# A nanobody against a clostridial sigma-70 region 4 protein

Let us begin with the surface our nanobody covers: a largely helical patch of aromatic, aliphatic and charged side chains, beside a short loop bearing a phenylalanine. It belongs to an RNA polymerase sigma factor 70 region 4 type 2 domain-containing protein from Clostridia.

Here is the target: MKSGLNIDNEIIFFAYKFAYRLCGNRKAAEKLVEFSIEGHYKHCQDNSLLLLKGIWQEFVKYYGFIEFQEGAEVQKILLSLPVQLRCGVILKDIFKYDYEQIAQVLSITPQEVQKIVAQGRRRVVASRKMLTEETIKG

Here is the starting nanobody: QVQLVEYGGGSVQAGGYLRLSCVASGSISSILASGWYRQAPGKERELVASITDDDRTNYADSVKGRFTISRDNAKNTVYLQMNSLKPEDTAVYYCAALLRRDVGSKYWGQGTQVTVSS

Predicted starting complex, target first:
Amino acid sequence: MKSGLNIDNEIIFFAYKFAYRLCGNRKAAEKLVEFSIEGHYKHCQDNSLLLLKGIWQEFVKYYGFIEFQEGAEVQKILLSLPVQLRCGVILKDIFKYDYEQIAQVLSITPQEVQKIVAQGRRRVVASRKMLTEETIKG
Amino acid sequence: QVQLVEYGGGSVQAGGYLRLSCVASGSISSILASGWYRQAPGKERELVASITDDDRTNYADSVKGRFTISRDNAKNTVYLQMNSLKPEDTAVYYCAALLRRDVGSKYWGQGTQVTVSS
């Protein structure tokens, strides 16, 4: 069915939520999901980690040169991270995956994931402290 | 690992055209995407165009319809065809690449000057 682009609404919403956190832009996230479904969906229907891996690979390939700067303060903090740190923090702290699952998505070792997440968290904490200090001053 | 060298810069009158080349050497099979950036004096470097290893393209709004990015795998070269040049296109143009093994890092060429006179 054509409206069956929503056949697996839960999968589409899941893909969109991840894509949105990477991009911070609705149209870019929708396009990223479109690219990923065309290339990966048939192979990833029963495995959400393979779907996320596909979305991540398309993001790096298609949007790796593009700087996004939109969204609320939390999304802006995410966008300030180098893309690999951003993806790691999103998967760990928003999607609640463990290091082995994230390693499959990023195609790196679980030990490398641990370092990436730690580094990303430190940058998020530093950015939140700056925002808090500006609010107190202002 | 990957070395990028830009060619084809120069001076041209408004309304003219130039074709830039970016020749890649080294571990070129690991390139996922290539891009062209430009930086005018006193301005931030901005993305002009990009192309993926499966030929999907992206363009800055300011150059759509005038610039075309393409690649030739046999020559390990990415091109930027710049038509209908305007003085606002004056900048140093940089080639950039994204590699499979070093996700999140951009590799840069040395840049080539493009000057468009009125």
């Amino acid at each position: 069915m054509k409206s069956g682009l929503n056949i697996d609404n839960e999968i589409i919403f899941f893909a969109y939520k991840f894509a949105y956190r990477l991009c911070g832009n609705r149209k870019a996230a929708e396009k990223l999901v479109e690219f990923s479904i065309e290339g990966h969906y048939k192979h990833c229907q029963d495995n959400s980690l393979l779907l996320l891996k596909g979305i991540w690979q398309e993001f790096v390939k298609y949007y790796g040169f593009i700087e996004f700067q939109e969204g609320a303060e939390v999304q802006k903090i995410l966008l300030s991270l180098p893309v690999q740190l951003r993806c790691g923090v999103i998967l760990k702290d928003i999607f609640k995956y463990d290091y082995e699952q994230i390693a499959q998505v990023l195609s790196i070792t679980p030990q490398e994931v641990q370092k990436i997440v730690a580094q990303g968290r430190r940058r998020v904490v530093a950015s939140r402290k700056m925002l808090t200090e500006e609010t107190i001053k202002g | 690992q990957v070395q990028l060298v830009e060619y084809g810069g120069g001076s041209v009158q408004a309304g003219g055209y130039l074709r830039l080349s970016c020749v890649a050497s080294g571990s070129i099979s690991s390139i996922l995407a290539s891009g062209w950036y430009r930086q005018a004096p006193g301005k931030e470097r901005e993305l002009v165009a990009s192309i993926t290893d499966d030929d999907r393209t992206n363009y800055a709004d300011s150059v759509k319809g005038r610039f075309t990015i393409s690649r030739d795998n046999a020559k390990n070269t990415v091109y930027l065809q710049m038509n209908s040049l305007k003085p606002e296109d004056t900048a140093v143009y940089y080639c950039a690449a994204l590699l499979r093994r070093d996700v999140g890092s951009k590799y840069w060429g040395q840049g080539t000057q493009v000057t468009v006179s009125s």

Numbering runs sequentially along each chain, without an antibody scheme. All structures and outcomes here are computed predictions, untested by experiment.

At the outset, binder residues from the framework and all three CDRs surround target F65, while CDR2 forms salt bridges with target E58 and K61. Each variant is made from the best design so far, which we call the parent.

## 1. L98->M

We start in CDR3 with L98->M, which is predicted to be tolerated, with no clear change. Leucine lies against target G64 and F65, and the longer methionine keeps both contacts while reaching V60. That extra reach brings no evident benefit, so the parent stays.

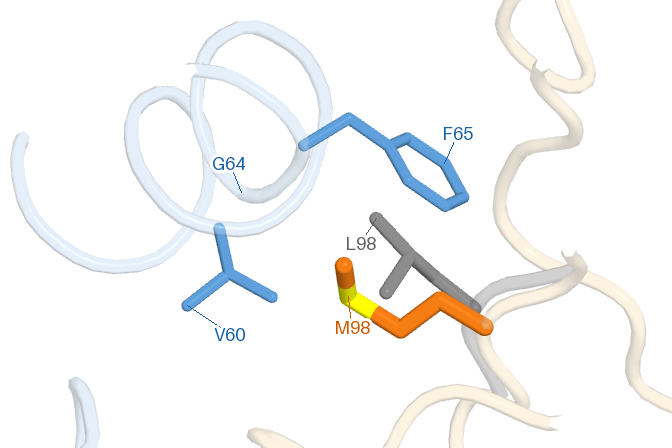
L98->M with target V60, G64 and F65; the old side chain is gray, the new one orange and the target's residues blue. Throughout, dashed lines are the polar contacts of just the one model drawn; a bond that most other predictions lack is treated as absent in the text.

## 2. L32->F and A33->M

Together in CDR1, L32->F and A33->M give a large predicted loss. In the parent, L32 grazes target V60 and K61, and A33 sits against target F65. The variant cannot be placed reliably on the target. Crowding is plausible, since both side chains grow, but we cannot single out either. Neither is kept.

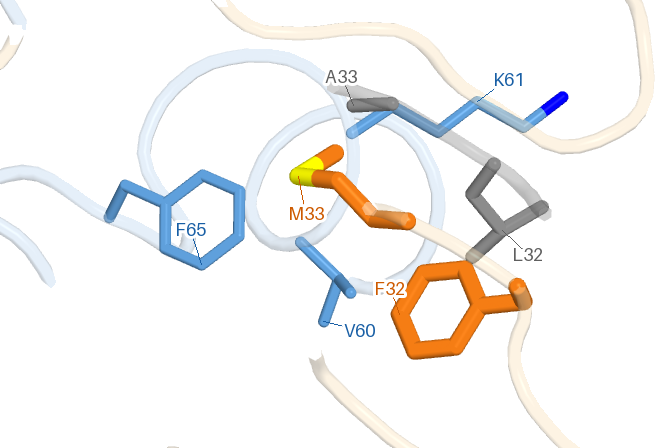
L32->F and A33->M with target V60, K61 and F65.

## 3. T57->I and A96->E

With T57->I in CDR2 and A96->E in CDR3, the nanobody is predicted to bind far worse. Binder T57 hydrogen-bonds to target Y62 through its backbone, which isoleucine could also do. Binder A96 touches target F65, where burying a charge could be costly. Without a trustworthy model of the complex, that remains a suspicion, and we drop both.

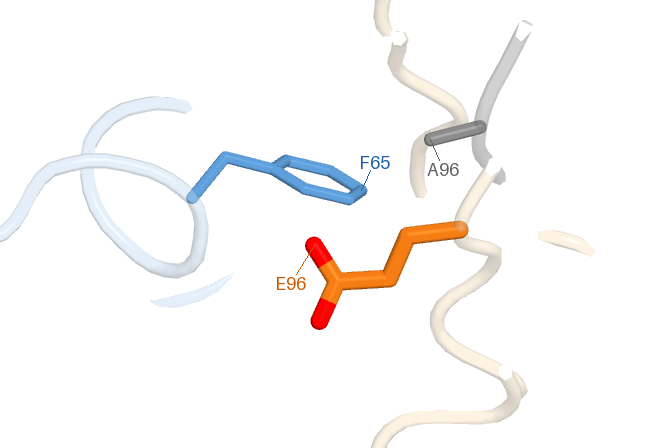
A96->E with target F65.

## 4. R101->A and V103->I

The CDR3 pair R101->A and V103->I leaves predicted binding essentially unchanged. Neither arginine nor alanine at 101 makes lasting contact with the target, and isoleucine at 103 meets target W56 and V60 just as valine does. We stay with the parent.

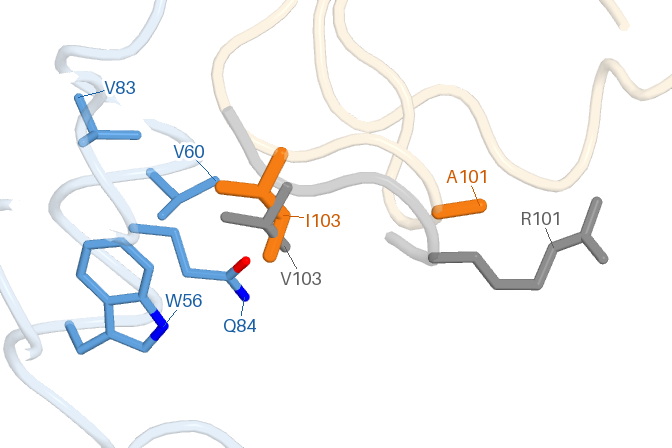
R101->A and V103->I with target W56, V60, V83 and Q84.

## 5. L98->N and V103->P

Also in CDR3, L98->N with V103->P is predicted to be severely damaging. The parent uses these positions to cover target G64 and F65, and W56 and V60, respectively; the variant has no dependable placement. Asparagine may be too polar, or proline may distort the loop. Both are discarded.

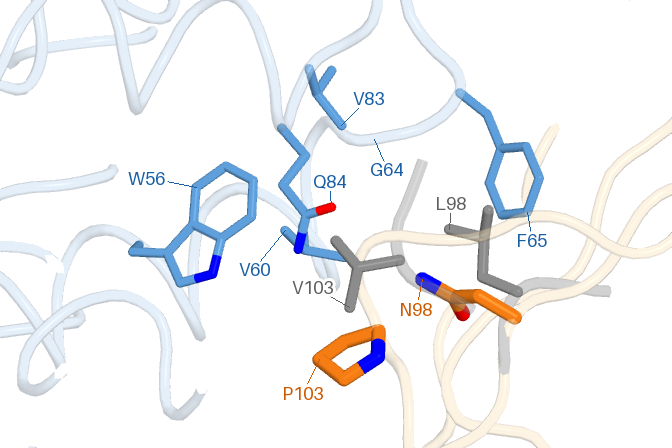
L98->N and V103->P with target W56, V60, G64 and F65.

## 6. L32->G

On its own, L32->G in CDR1 brings a large predicted loss. Leucine only brushes target V60 and K61, so contacts hardly explain this, and no reliable complex emerges. Perhaps the side chain supports the shape of CDR1, which flexible glycine cannot. The parent keeps its leucine.

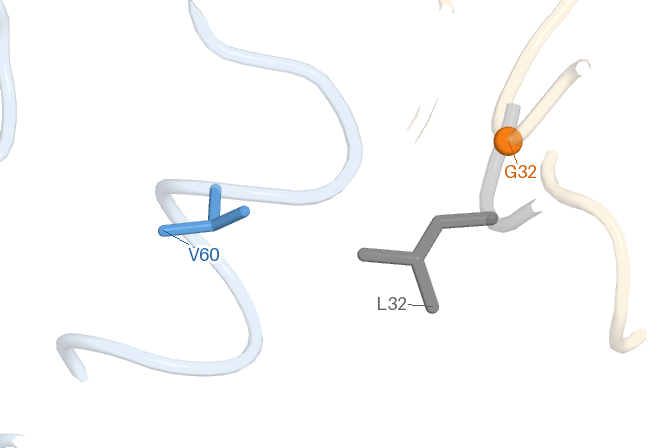
L32->G with target V60.

## 7. G35->A and L98->M

Combine G35->A in CDR1 with L98->M in CDR3, and the design is predicted to bind better. Glycine scarcely reaches target F65, whereas alanine rests against it. Methionine again adds target V60, while binder A96 loses its contact with F65.

Because L98->M alone makes little difference, we can infer that alanine's methyl group matters, perhaps by filling a gap beside the ring, though it may need the methionine. Both mutations enter the new parent.

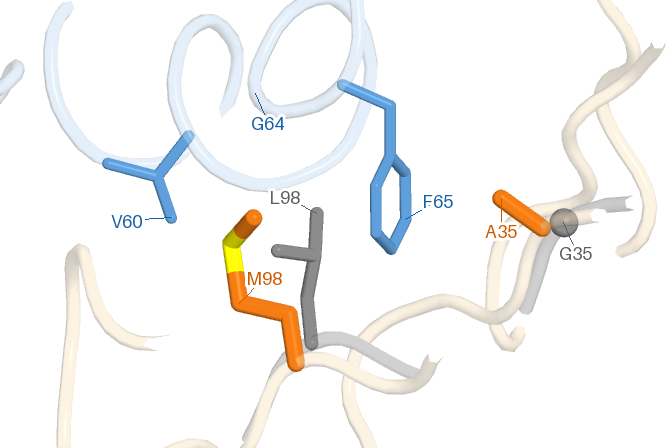
G35->A and L98->M with target V60, G64 and F65.

## 8. S34->T

Next door in CDR1, S34->T is predicted to be neutral. Serine and threonine both merely skim target F65, so this added methyl group apparently finds nothing useful to fill. It is not carried forward.

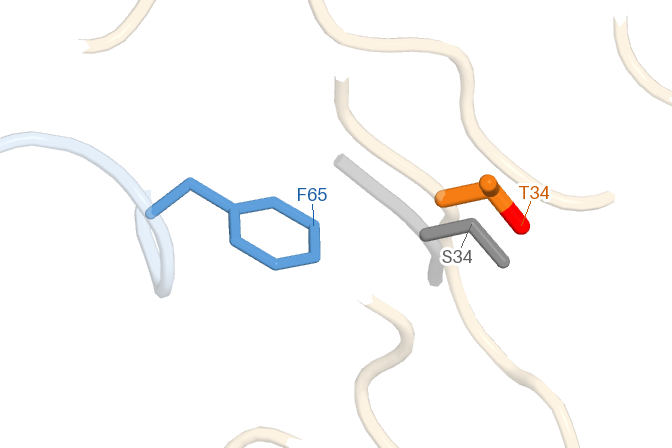
S34->T with target F65.

## 9. S34->I and A35->H

The CDR1 mutations S34->I and A35->H produce a steep predicted loss. In the parent, S34 is marginal to the interface, but A35 directly contacts target F65. Histidine may overfill that space, although we have no credible bound structure and cannot clear isoleucine. The parent stands.

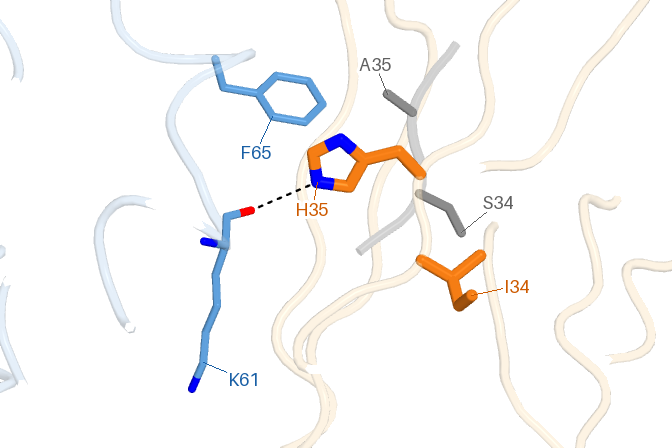
S34->I and A35->H with target K61 and F65.

## 10. A35->L and N58->I

Now take A35->L in CDR1 and N58->I in CDR2: this variant is predicted to bind much worse. The parent's N58 hydrogen-bonds to the backbone of target Y62 and touches Y62 and I66. Isoleucine cannot make that side-chain bond, and leucine at 35 may crowd target F65. The new contacts are too uncertain to read, and we keep neither mutation.

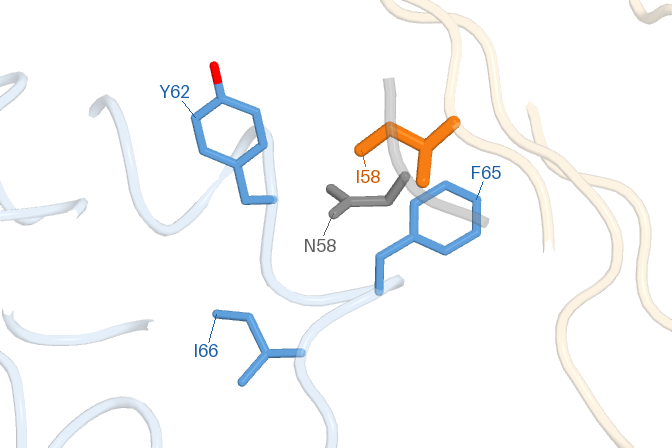
N58->I with target Y62, F65 and I66.

## 11. L32->I

Back in CDR1, L32->I is predicted to be advantageous. Isoleucine touches target V60 and K61 as lightly as leucine does, so the contacts offer no explanation. Branching nearer the backbone might steady the loop, a structural role that would also fit the glycine result. I32 joins the parent.

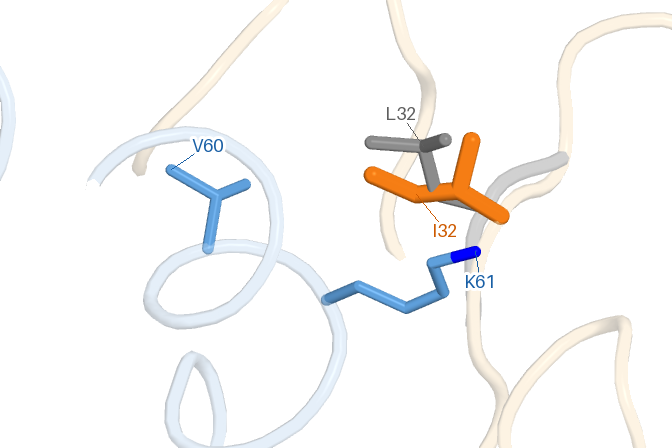
L32->I with target V60 and K61.

## 12. R56->I and V103->L

Pairing R56->I in CDR2 with V103->L in CDR3 makes little difference to predicted binding. Position 56 retains target Y62 but loses F35 and the salt bridge to E58; it also stops placing a positive charge near target K61. Leucine at 103 adds target Q57 to W56 and V60. Meanwhile, binder D54 replaces binder N58 in hydrogen bonding and packing with target Y62. These exchanges may cancel, and the parent is unchanged.

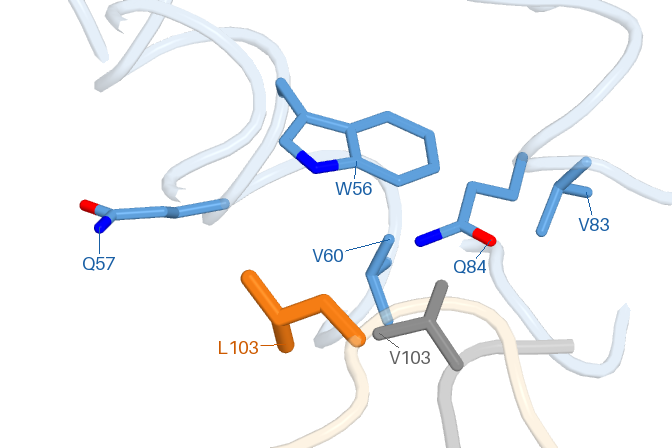
V103->L with target W56, Q57 and V60.

## 13. A35->G and M98->N

For A35->G in CDR1 with M98->N in CDR3, the predicted loss is large. Both remove nonpolar surface that meets target F65 in the parent, and no convincing bound arrangement remains. Since the starting design accommodates G35, suspicion falls on asparagine, as in variant 5, though it is never isolated. We retain A35 and M98.

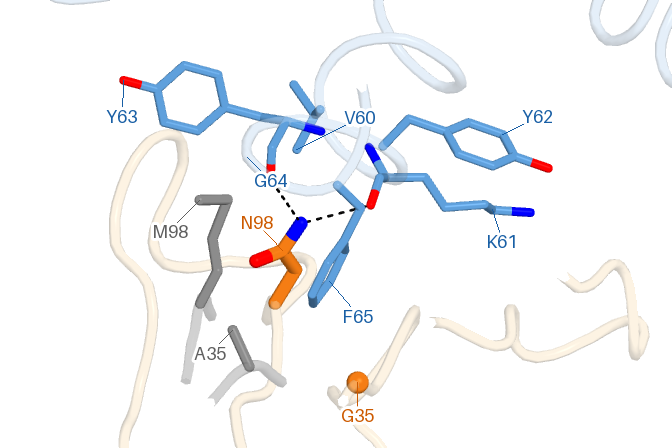
A35->G and M98->N with target V60, G64 and F65.

## 14. I32->L and D53->T

The combination of I32->L in CDR1 and D53->T in CDR2 is predicted to be strongly damaging. Position 32 keeps its faint contacts, but threonine loses aspartate's salt bridge to target K61, and binder N58 loses its hydrogen bonds to target Y62. The missing charge pair probably matters, yet I32->L also reverses an earlier predicted gain. Both are left behind.

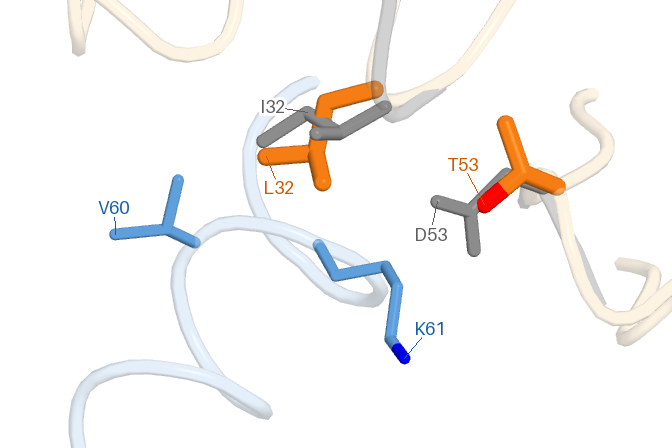
I32->L and D53->T with target V60 and K61.

## 15. N58->L and S105->K

With N58->L in CDR2 and S105->K in CDR3, we get a predicted gain. Leucine gives up the hydrogen bonds to target Y62 but lies against Y62, I66 and now Y63. Position 105 has no persistent contact before or after, and binder M98 loses target V60. Broader nonpolar packing at 58 is a plausible cause, though lysine may contribute; the loss with isoleucine in variant 10 could reflect its shape or the accompanying A35->L. Both mutations are kept.

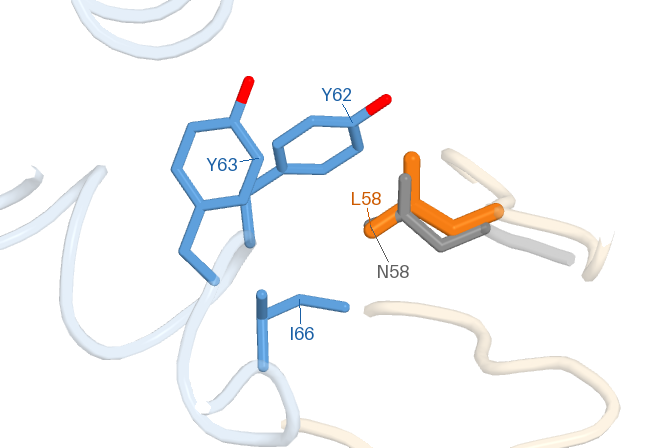
N58->L with target Y62, Y63 and I66.

## What this target asks of a binder

The best design overall is: QVQLVEYGGGSVQAGGYLRLSCVASGSISSIIASAWYRQAPGKERELVASITDDDRTLYADSVKGRFTISRDNAKNTVYLQMNSLKPEDTAVYYCAAMLRRDVGKKYWGQGTQVTVSS

It carries L32->I, G35->A, N58->L, L98->M and S105->K, and is predicted to bind far better than the start, with moderate confidence in the modelled interface.

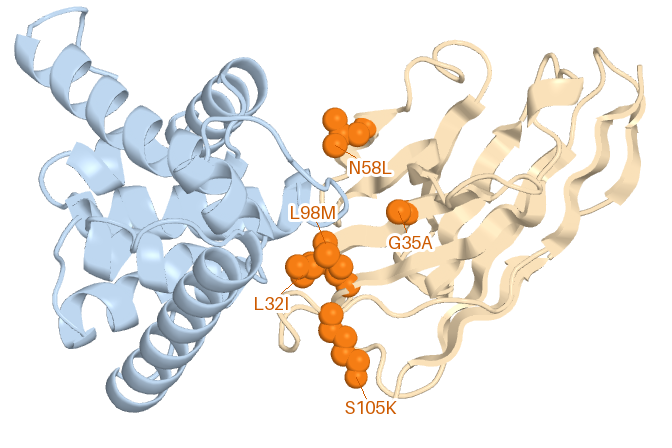
The final complex, with the target pale blue, the binder pale orange and side chains that differ from the start as orange spheres.

The predictions favor a snug, largely nonpolar pocket for target F65, lined by binder A33, A35, Y37, L47, S50, M98 and K106, with Y37 also hydrogen-bonding to the target backbone. Alanine suits 35, and methionine or leucine suits 98.

Around that pocket, they favor isoleucine at binder position 32 and an aliphatic side chain at 103 against target W56 and V60. On evidence from paired mutations, they also favor leucine at 58 against target Y62, Y63 and I66, and aspartate at 53 opposite target K61.

The clearest thing to avoid in the binder is glycine at 32. Less certainly, because these mutations come in pairs, the predictions argue against bulk at 33 or 35, an aromatic ring at 32, charge at 96, asparagine at 98 and proline at 103.